The target is ribosome-binding factor A (RbfA) from Bacteria.

Target sequence: MGGKIERRQKKLESLIRKEIEDVIRREVSDPRIIFFTITSVKISPDLRHVKVMISFMGSEEEKRIAFEGIKSAEKYIQNRLAKRLSIKYMPSVEFLLDERKEYRIEEILKEIRDERDKKKDS

Starting nanobody, the first incumbent: QVQLQESGGGLVQAGGSLRLSCTTSGLTSNIRSISWFRQAPGEEREFVGAIRLSIDYTDYADSVKGRFTISRDNAKNTFYLQMNSLKTEDTAVYYCAALAYDPSAPGGYSNYWGQGTQVTVSS

Co-folded model of the target and the binder:
């Protein structure tokens, strides 16, 4: 039986996860940040900090560009999220790159491109 | 560097269809992705859909998924947004945008935008 505080943490995490993607899609118009997935949202026990894991489809260079876009919009996203949730104390929002979920696919695609480029040069 | 021109907007009844075009020119080989955004009056510009050219991968906003389709005609340097089953909430100015390689830019890439085309869906 989970505690009342633990259930509220999970409810807030779920609400943030739902709203943060919509904020990015509807209010952050940046072509760098379009092939993304929110892979997890975790709020600290004191409800002061939330970490948002985000993954991107693309090469390492495309991921870097996308993550730079997210970090530049991080404070704006936090402010918009605070307004949407109508909560008194909005936790600080930090985006972190989730490399594990998209890593294998991107490396396979890179190897295919590299093999093609080597054959063309040889 | 890259120039974009939207066309094909207009007035259409709800349930109808419309095809938008985004014609690209300039250093078009530098383009890495083409995306569509839309903006209704008093709203922020929102994502509609995009195509990543290296792998022909497409993604769409949930609100348009299954109704809108992006395609391309390489010979014409043109990208299309096919919009089916249009709703009044699809009324907006539609923009295409390109993420393109730009060695003079700090991150090595720049965003380029068209001027937009109006789509109006009447009930």
């Amino acid at each position: 039986m989970g505690g009342k505080i633990e259930r509220r943490q999970k409810k807030l995490e779920s609400l943030i996860r739902k709203e943060i993607e919509d904020v990015i899609r509807r209010e952050v118009s940046d072509p760098r940040i379009i092939f993304f997935t929110i892979t997890s949202v975790k709020i600290s026990p004191d409800l002061r900090h939330v970490k948002v894991m985000i993954s991107f489809m693309g090469s390492e260079e495309e991921k870097r560009i996308a993550f730079e876009g997210i970090k530049s919009a991080e404070k704006y996203i936090q402010n918009r999220l605070a307004k949407r949730l109508s909560i008194k104390y909005m936790p600080s929002v930090e985006f972190l790159l989730d490399e594990r979920k998209e890593y294998r696919i991107e490396e396979i695609l890179k190897e295919i491109r590299d093999e093609r480029d080597k054959k063309k040069d040889s | 560097q890259v120039q974009l021109q939207e066309s094909g907007g207009g007035l259409v009844q709800a349930g109808g269809s419309l095809r938008l075009s985004c014609t690209t020119s300039g250093l078009t080989s530098n383009i890495r992705s083409i995306s569509w955004f839309r903006q209704a009056p008093g709203e922020e510009r929102e994502f509609v859909g995009a195509i990543r050219l290296s792998i022909d991968y497409t993604d769409y906003a949930d609100s348009v998924k299954g109704r809108f389709t992006i395609s391309r005609d390489n010979a014409k340097n043109t990208f299309y947004l096919q919009m089916n089953s249009l709703k009044t909430e699809d009324t907006a100015v539609y923009y295409c945008a390109a993420l393109a390689y730009d060695p003079s830019a700090p991150g090595g890439y720049s965003n380029y935008w068209g001027q937009g085309t109006q789509v109006t869906v009447s009930s």

Structures and binding effects alike are computed estimates here, and only experiment could confirm them. Residues are counted straight along each chain as shown, not by an antibody numbering scheme.

The first mutant carries three edits in the third binding loop (CDR3): Gly107Asn, Tyr109His and Asn111Phe. In the incumbent, the backbone of Gly107 hydrogen-bonds to target Arg64, Tyr109 lies against target Glu61 and Ile65, and Asn111 rests on target Pro31. The interaction made by this triple mutant is predicted to lose a great deal of strength against the incumbent, which stays in place. The model finds no placement it trusts, so there are no new contacts to read. Three edits arrive together, and nothing here shows which of them does the harm.

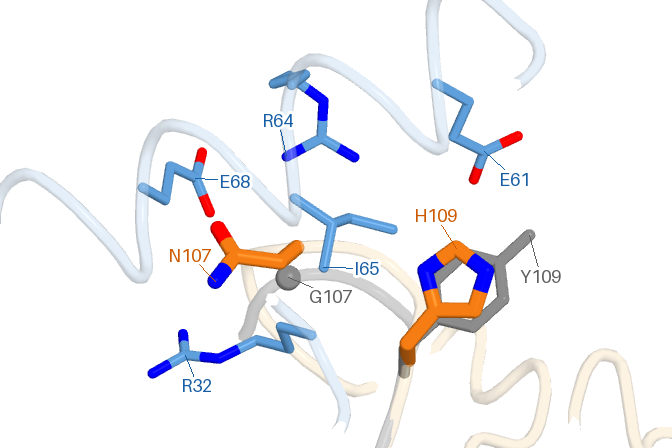
Gly107Asn and Tyr109His, laid onto the earlier design's pose, with the old side chains gray, the new ones orange and target residues Arg32, Glu61, Arg64, Ile65 and Glu68 blue. The close-ups each come from a single predicted structure, whose polar contacts are dashed; the text follows the consensus of the predictions, so the two can differ.

The next mutant has one edit, Tyr109Trp. The old Tyr109 sits in CDR3 against target Glu61 and Ile65. With Tyr109Trp, the overall complex is predicted to be about as tightly bound as before, and the incumbent is kept. Trp109 holds both old contacts and reaches target Glu62 as well. Elsewhere, binder Arg32 forms a salt bridge with target Glu62 and binder Leu99 meets target Arg32, while binder Glu44 lets go of target Glu27 and binder Asp59 leaves target Phe35. Perhaps these gains and losses roughly cancel.

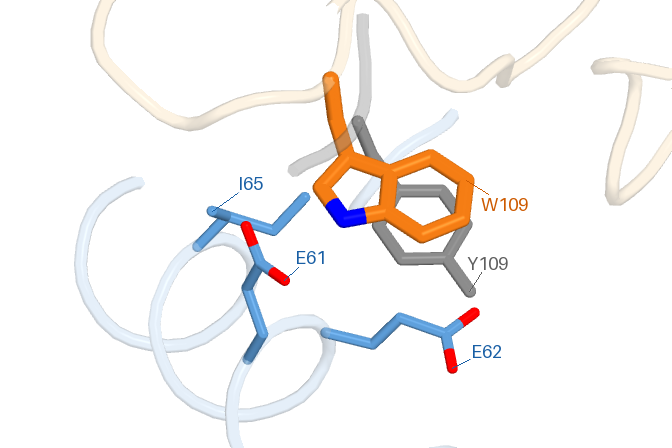
Tyr109Trp beside target residues Glu61, Glu62 and Ile65.

Now a small edit in the first loop (CDR1), Ser33Thr. Ser33 only grazes target Ile34 and Phe35. The predicted consequence of Ser33Thr is severely weakened binding, and the incumbent remains. The mutant yields no dependable pose. Thr is slightly bulkier than Ser, so a tight fit around this position is one possible reason, though the faint old contacts do not prove it.

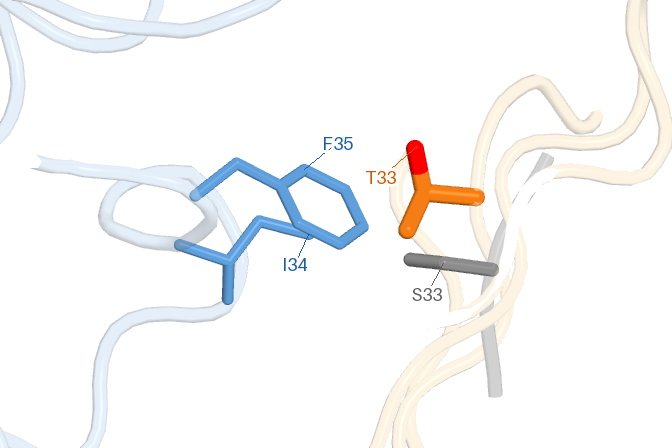
Ser33Thr, with target residues Ile34 and Phe35.

Two edits come next: Thr58Ile in the second loop (CDR2) and Ala100Val in CDR3. Neither old residue has a steady contact with the target. It is this double mutant whose binding is assessed, and that binding is predicted to be far weaker than the incumbent's, which carries on unchanged. The model cannot settle the complex. Contacts offer no explanation, since neither position had any to lose, and the two edits cannot be told apart.

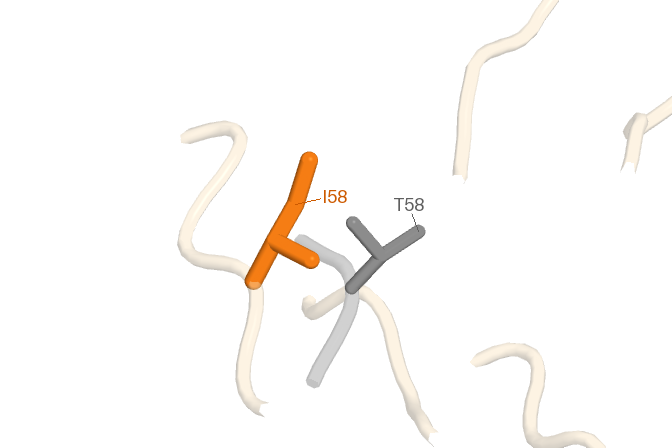
Thr58Ile, with no target residue close enough to be drawn.

The following mutant pairs Ala50Glu with Ser54Val, both in CDR2. Ala50 rests on target Ile34 and Phe35, a greasy patch, while Ser54 has no steady contact. The interaction made by the pair is predicted to fall far below the incumbent's strength, so the incumbent stands. Again no pose can be relied on. Glu is both larger than Ala and charged, which may suit a greasy patch poorly, but Ser54Val could share the blame.

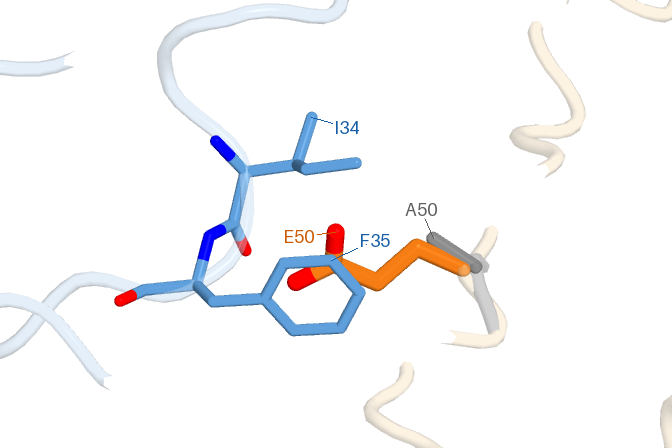
Ala50Glu, laid onto the earlier design's pose, with target residues Ile34 and Phe35.

Gly107Tyr is next, a single edit in CDR3. Gly107 has no side chain to offer, and its link to the target is the backbone hydrogen bond to Arg64. With Gly107Tyr, the overall complex is predicted to be more tightly bound, and this mutant becomes the incumbent. The bond to Arg64 goes, but Tyr107 now lies against target Ile65 and Glu68. Binder Phe37 also reaches target Ile34, and Tyr109 reaches target Glu62, while binder Asp59 gives up its contact with Phe35. A likely reason is that an aromatic side chain covers target surface that Gly leaves bare.

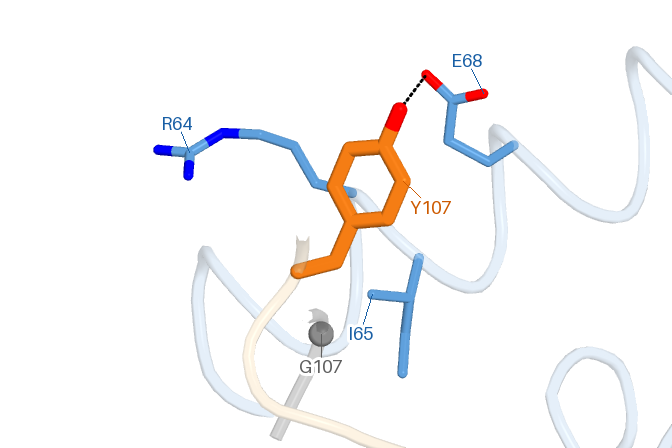
Gly107Tyr, with target residues Arg64, Ile65 and Glu68.

Back in CDR2, a mutant combines Ala50Leu and Ile51Met. In the new incumbent Ala50 touches target Phe35, and Ile51 just brushes the same residue. The predicted consequence of the two edits is a large loss of binding, and the incumbent is retained. No trustworthy pose emerges. Leu is greasy, as the patch is, but larger than Ala, so limited space at position 50 is a plausible cause; Ile51Met may contribute too.

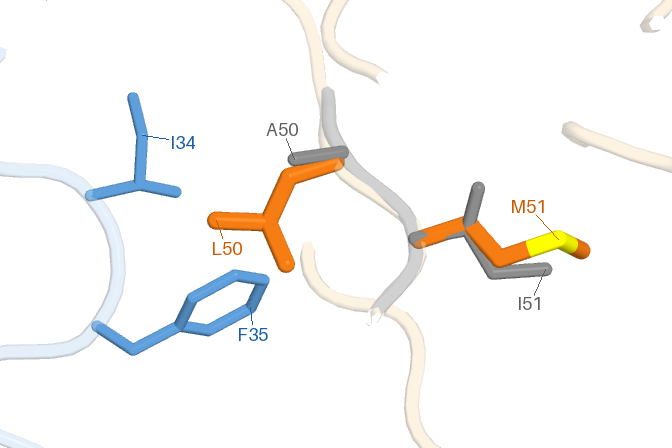
Ala50Leu and Ile51Met, laid onto the earlier design's pose, with target residues Ile34 and Phe35.

Two CDR3 edits follow, Tyr107Asn and Tyr109Trp. Tyr107 lies against target Ile65 and Glu68, and Tyr109 against target Glu62 and Ile65. It is this pair whose binding is weighed, and it is predicted to be stronger than the incumbent's, so the mutant takes over. Asn107 still touches Ile65 and now hydrogen-bonds to Glu68. Trp109 keeps Glu62 and Ile65 and adds a hydrogen bond to Glu61. The new polar contacts to acidic residues may help, but the gain belongs to the pair, since neither edit is tried alone on this incumbent.

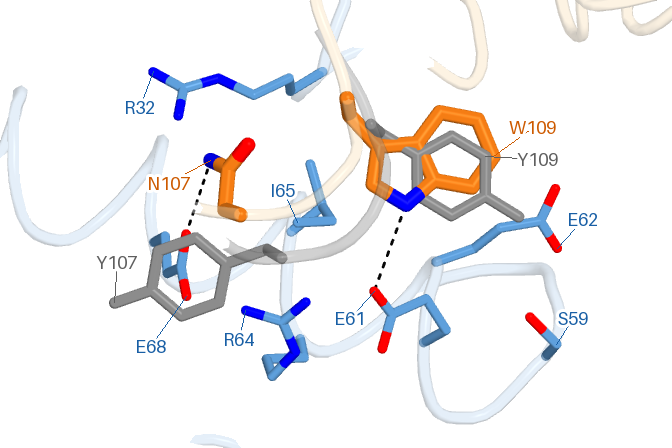
Tyr109Trp and Tyr107Asn, with target residues Arg32, Ser59, Glu61, Glu62, Arg64, Ile65 and Glu68.

In CDR2, the next mutant has Ile55Trp and Asp56Tyr. Ile55 sits on target Met57, and Asp56 has no steady partner. The interaction made by this mutant is predicted to be much weaker than the incumbent's, which keeps its place. The model gives no firm pose. Both new side chains are bulky aromatics, and crowding is a reasonable guess, though the edits cannot be separated.

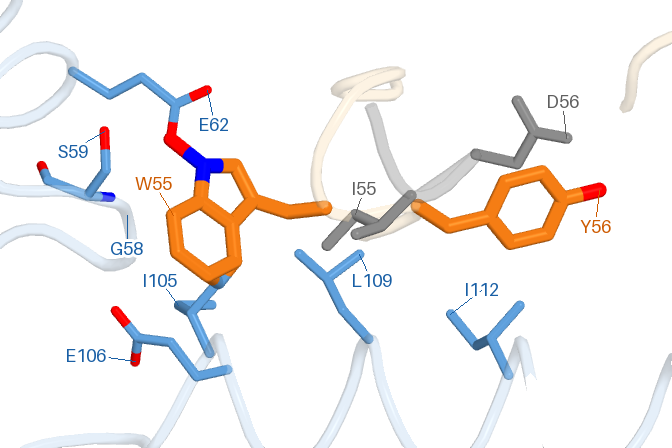
Ile55Trp and Asp56Tyr, with target residues Gly58, Ser59, Glu62, Ile105, Glu106, Leu109 and Ile112.

Three edits come together next: Tyr57Arg and Thr58Pro in CDR2, and Leu99Ile in CDR3. Tyr57 lies against target Phe35 and Met57, Thr58 has no steady contact, and Leu99 touches target Arg32. With these edits, the overall complex is predicted to be far more loosely bound, and the incumbent holds. No pose is reliable. Losing the aromatic ring at 57 may matter beside Phe35 and Met57, but the other two edits are not ruled out.

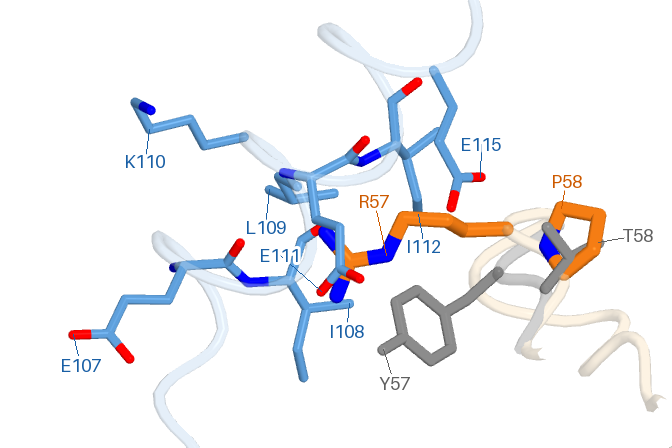
Tyr57Arg and Thr58Pro, laid onto the earlier design's pose, with target residues Glu107, Ile108, Leu109, Lys110, Glu111, Ile112 and Glu115.

Position 57 changes again in a mutant with Arg32Gln in CDR1 and Tyr57Gln in CDR2. Binder Arg32 only skims target Glu62, while Tyr57 still covers target Phe35 and Met57. The predicted consequence is badly weakened binding, and the incumbent stays. Once more the pose is unresolved. Gln, like Arg before it, has no aromatic ring to lay on Phe35 and Met57; that fits both results, yet Arg32Gln also removes a positive charge near Glu62.

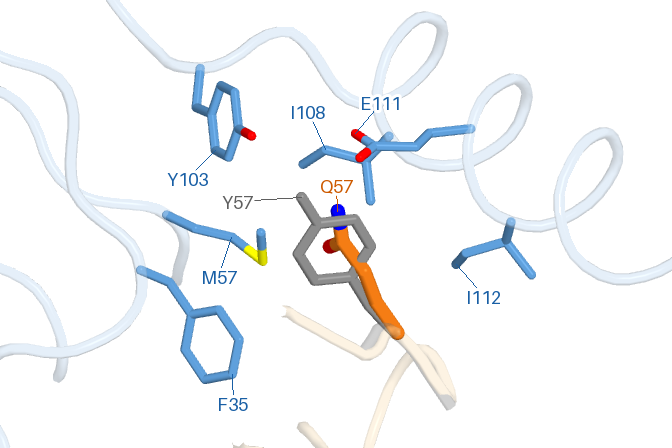
Tyr57Gln, laid onto the earlier design's pose, with target residues Phe35, Met57, Tyr103, Ile108, Glu111 and Ile112.

Ser33Thr returns, now on the improved incumbent, where Ser33 lightly touches target Pro31 and Phe35. It is this single mutant whose binding is assessed, and it is predicted to be far weaker than the incumbent's, which is not replaced. The model again fails to place it with confidence. The repeat on a changed background suggests that position 33 itself tolerates Thr badly, perhaps for lack of room.

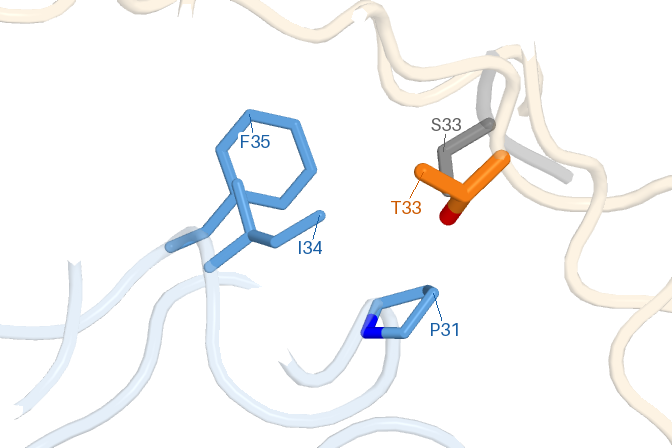
Ser33Thr, with target residues Pro31, Ile34 and Phe35.

The next mutant joins Arg52Lys and Asp56Gly in CDR2 with Tyr101Lys in CDR3. Arg52 lies on target Phe35 and Met57 and forms a salt bridge with target Glu62; Asp56 and Tyr101 have no steady contacts. The interaction made by this triple mutant is predicted to gain strength over the incumbent, and it becomes the new one. Lys52 keeps every contact of Arg52, as its positive charge allows, and Gly56 and Lys101 still touch nothing steadily. Binder Leu99 gains target Ile65, while Asn107 loses it. These modest shifts do not explain the gain, and no single edit can claim it.

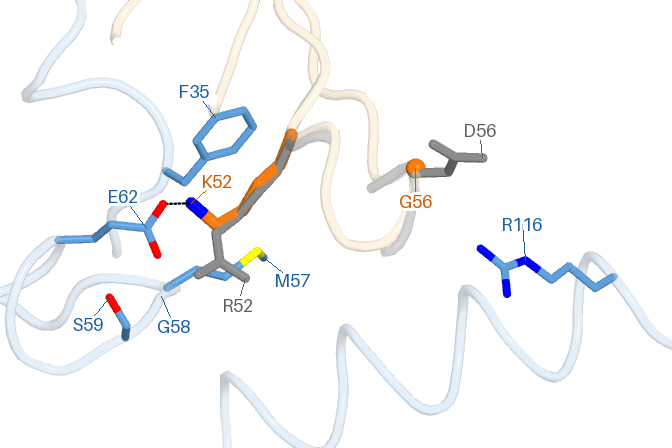
Arg52Lys and Asp56Gly, with target residues Phe35, Met57, Gly58, Ser59, Glu62 and Arg116.

Then come Ile55Val in CDR2 and Asn107Val and Trp109Tyr in CDR3. Ile55 rests on target Met57 and Ile112. Asn107 makes a backbone hydrogen bond to Arg64 and another hydrogen bond to Glu68. Trp109 hydrogen-bonds to Glu61 and lies against Glu61, Glu62 and Ile65. With these three edits, the overall complex is predicted to be more loosely bound, and the incumbent survives. Val55 shifts to target Arg113, Val107 merely skims Arg64, Ile65 and Glu68, and Tyr109 keeps only Glu61 and Ile65; binder Phe37 gains Pro31. One likely factor is that the Val107 side chain cannot hydrogen-bond to Glu68, though the loss is shared among three edits.

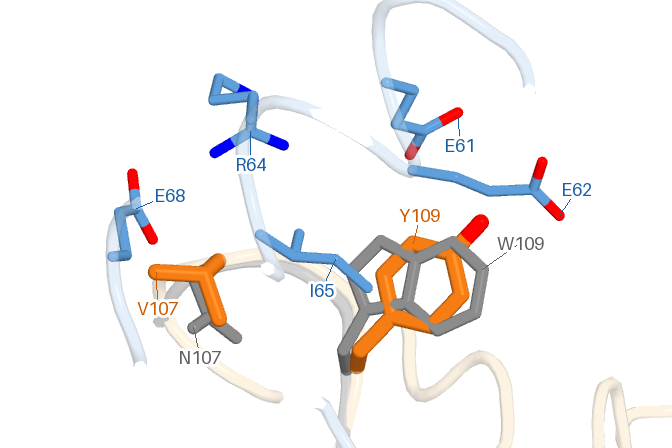
Trp109Tyr and Asn107Val, with the old binder laid onto the new pose and target residues Glu61, Glu62, Arg64, Ile65 and Glu68.

Ile51Phe in CDR2 and Asn111Asp in CDR3 form the next mutant. Ile51 brushes target Phe35; Asn111 hydrogen-bonds to target Asp30 and rests on Pro31. The predicted consequence is a large weakening of binding, and the incumbent is unchanged. No pose can be trusted. Asp111 would bring a negative charge close to the negative Asp30, a plausible source of repulsion, but Ile51Phe may be at fault as well.

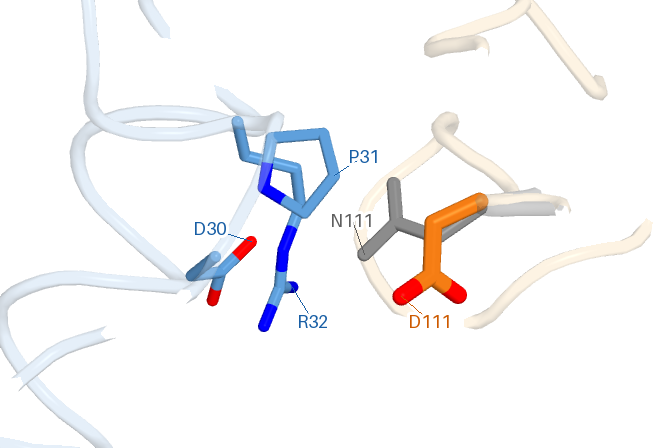
Asn111Asp, laid onto the earlier design's pose, with target residues Asp30, Pro31 and Arg32.

Another mutant combines Ile51Lys with Trp109Val. Ile51 still only brushes Phe35, and Trp109 has its hydrogen bond to Glu61 and its broad contact with Glu61, Glu62 and Ile65. It is this pair whose binding is weighed, and it is predicted to be far weaker than the incumbent's, which remains. Lys51 forms a salt bridge with target Asp121, binder Arg32 forms one with Glu62, and the backbone of binder Arg45 hydrogen-bonds to Ser29. Against that, Val109 touches only Ile65, Ile55 loses Ile112, and Leu99 loses Ile65. The small Val cannot replace the broad aromatic surface of Trp, which probably costs more than the new charge pairs return, though Ile51Lys may also do harm.

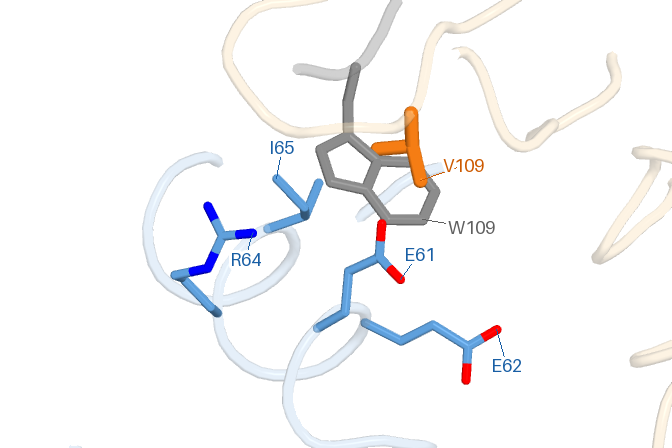
Trp109Val, with target residues Glu61, Glu62, Arg64 and Ile65.

The last incumbent is therefore the best design, predicted to bind far better than the start. It carries Arg52Lys, Asp56Gly, Tyr101Lys, Gly107Asn and Tyr109Trp.

Final sequence: QVQLQESGGGLVQAGGSLRLSCTTSGLTSNIRSISWFRQAPGEEREFVGAIKLSIGYTDYADSVKGRFTISRDNAKNTFYLQMNSLKTEDTAVYYCAALAKDPSAPNGWSNYWGQGTQVTVSS

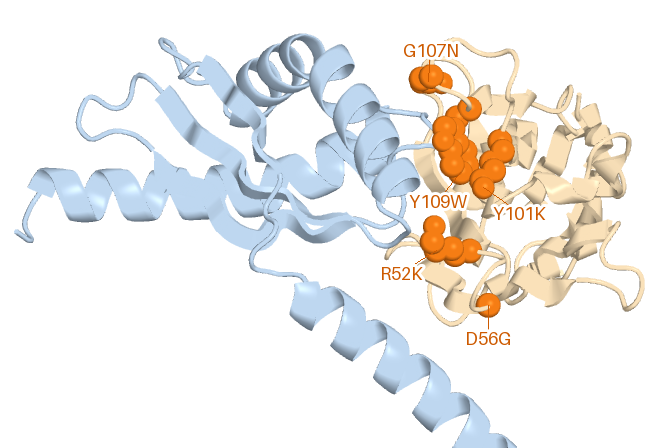
The whole final complex, with the target pale blue, the binder pale orange and the side chains that differ from the start shown as orange spheres.

For this target, the predictions favor a binder that meets a greasy patch and an acidic stretch together. At Ile34, Phe35 and Met57, they favor a small Ala50, an aromatic Tyr57 and a positive residue at 52, where Lys or Arg can also pair with Glu62. Along Glu61, Glu62, Ile65 and Glu68, they favor a broad aromatic at 109, with Trp better supported than Val, and a side chain at 107 that reaches the surface: Tyr improves on Gly, and Asn does well beside Trp109. Asn111 is best kept near Asp30 and Pro31, and Ile55 near Met57 and Ile112. The framework contacts, including the salt bridge from binder Glu46 to target Arg26, persist in the final design but are never edited, so their worth is untested.

The clearest thing to avoid is Ser33Thr, which fails alone on two backgrounds. Larger residues at 50, non-aromatic ones at 57, and the changes tried at 51 also look unfavorable, but always in company with other edits, so those lessons stay tentative.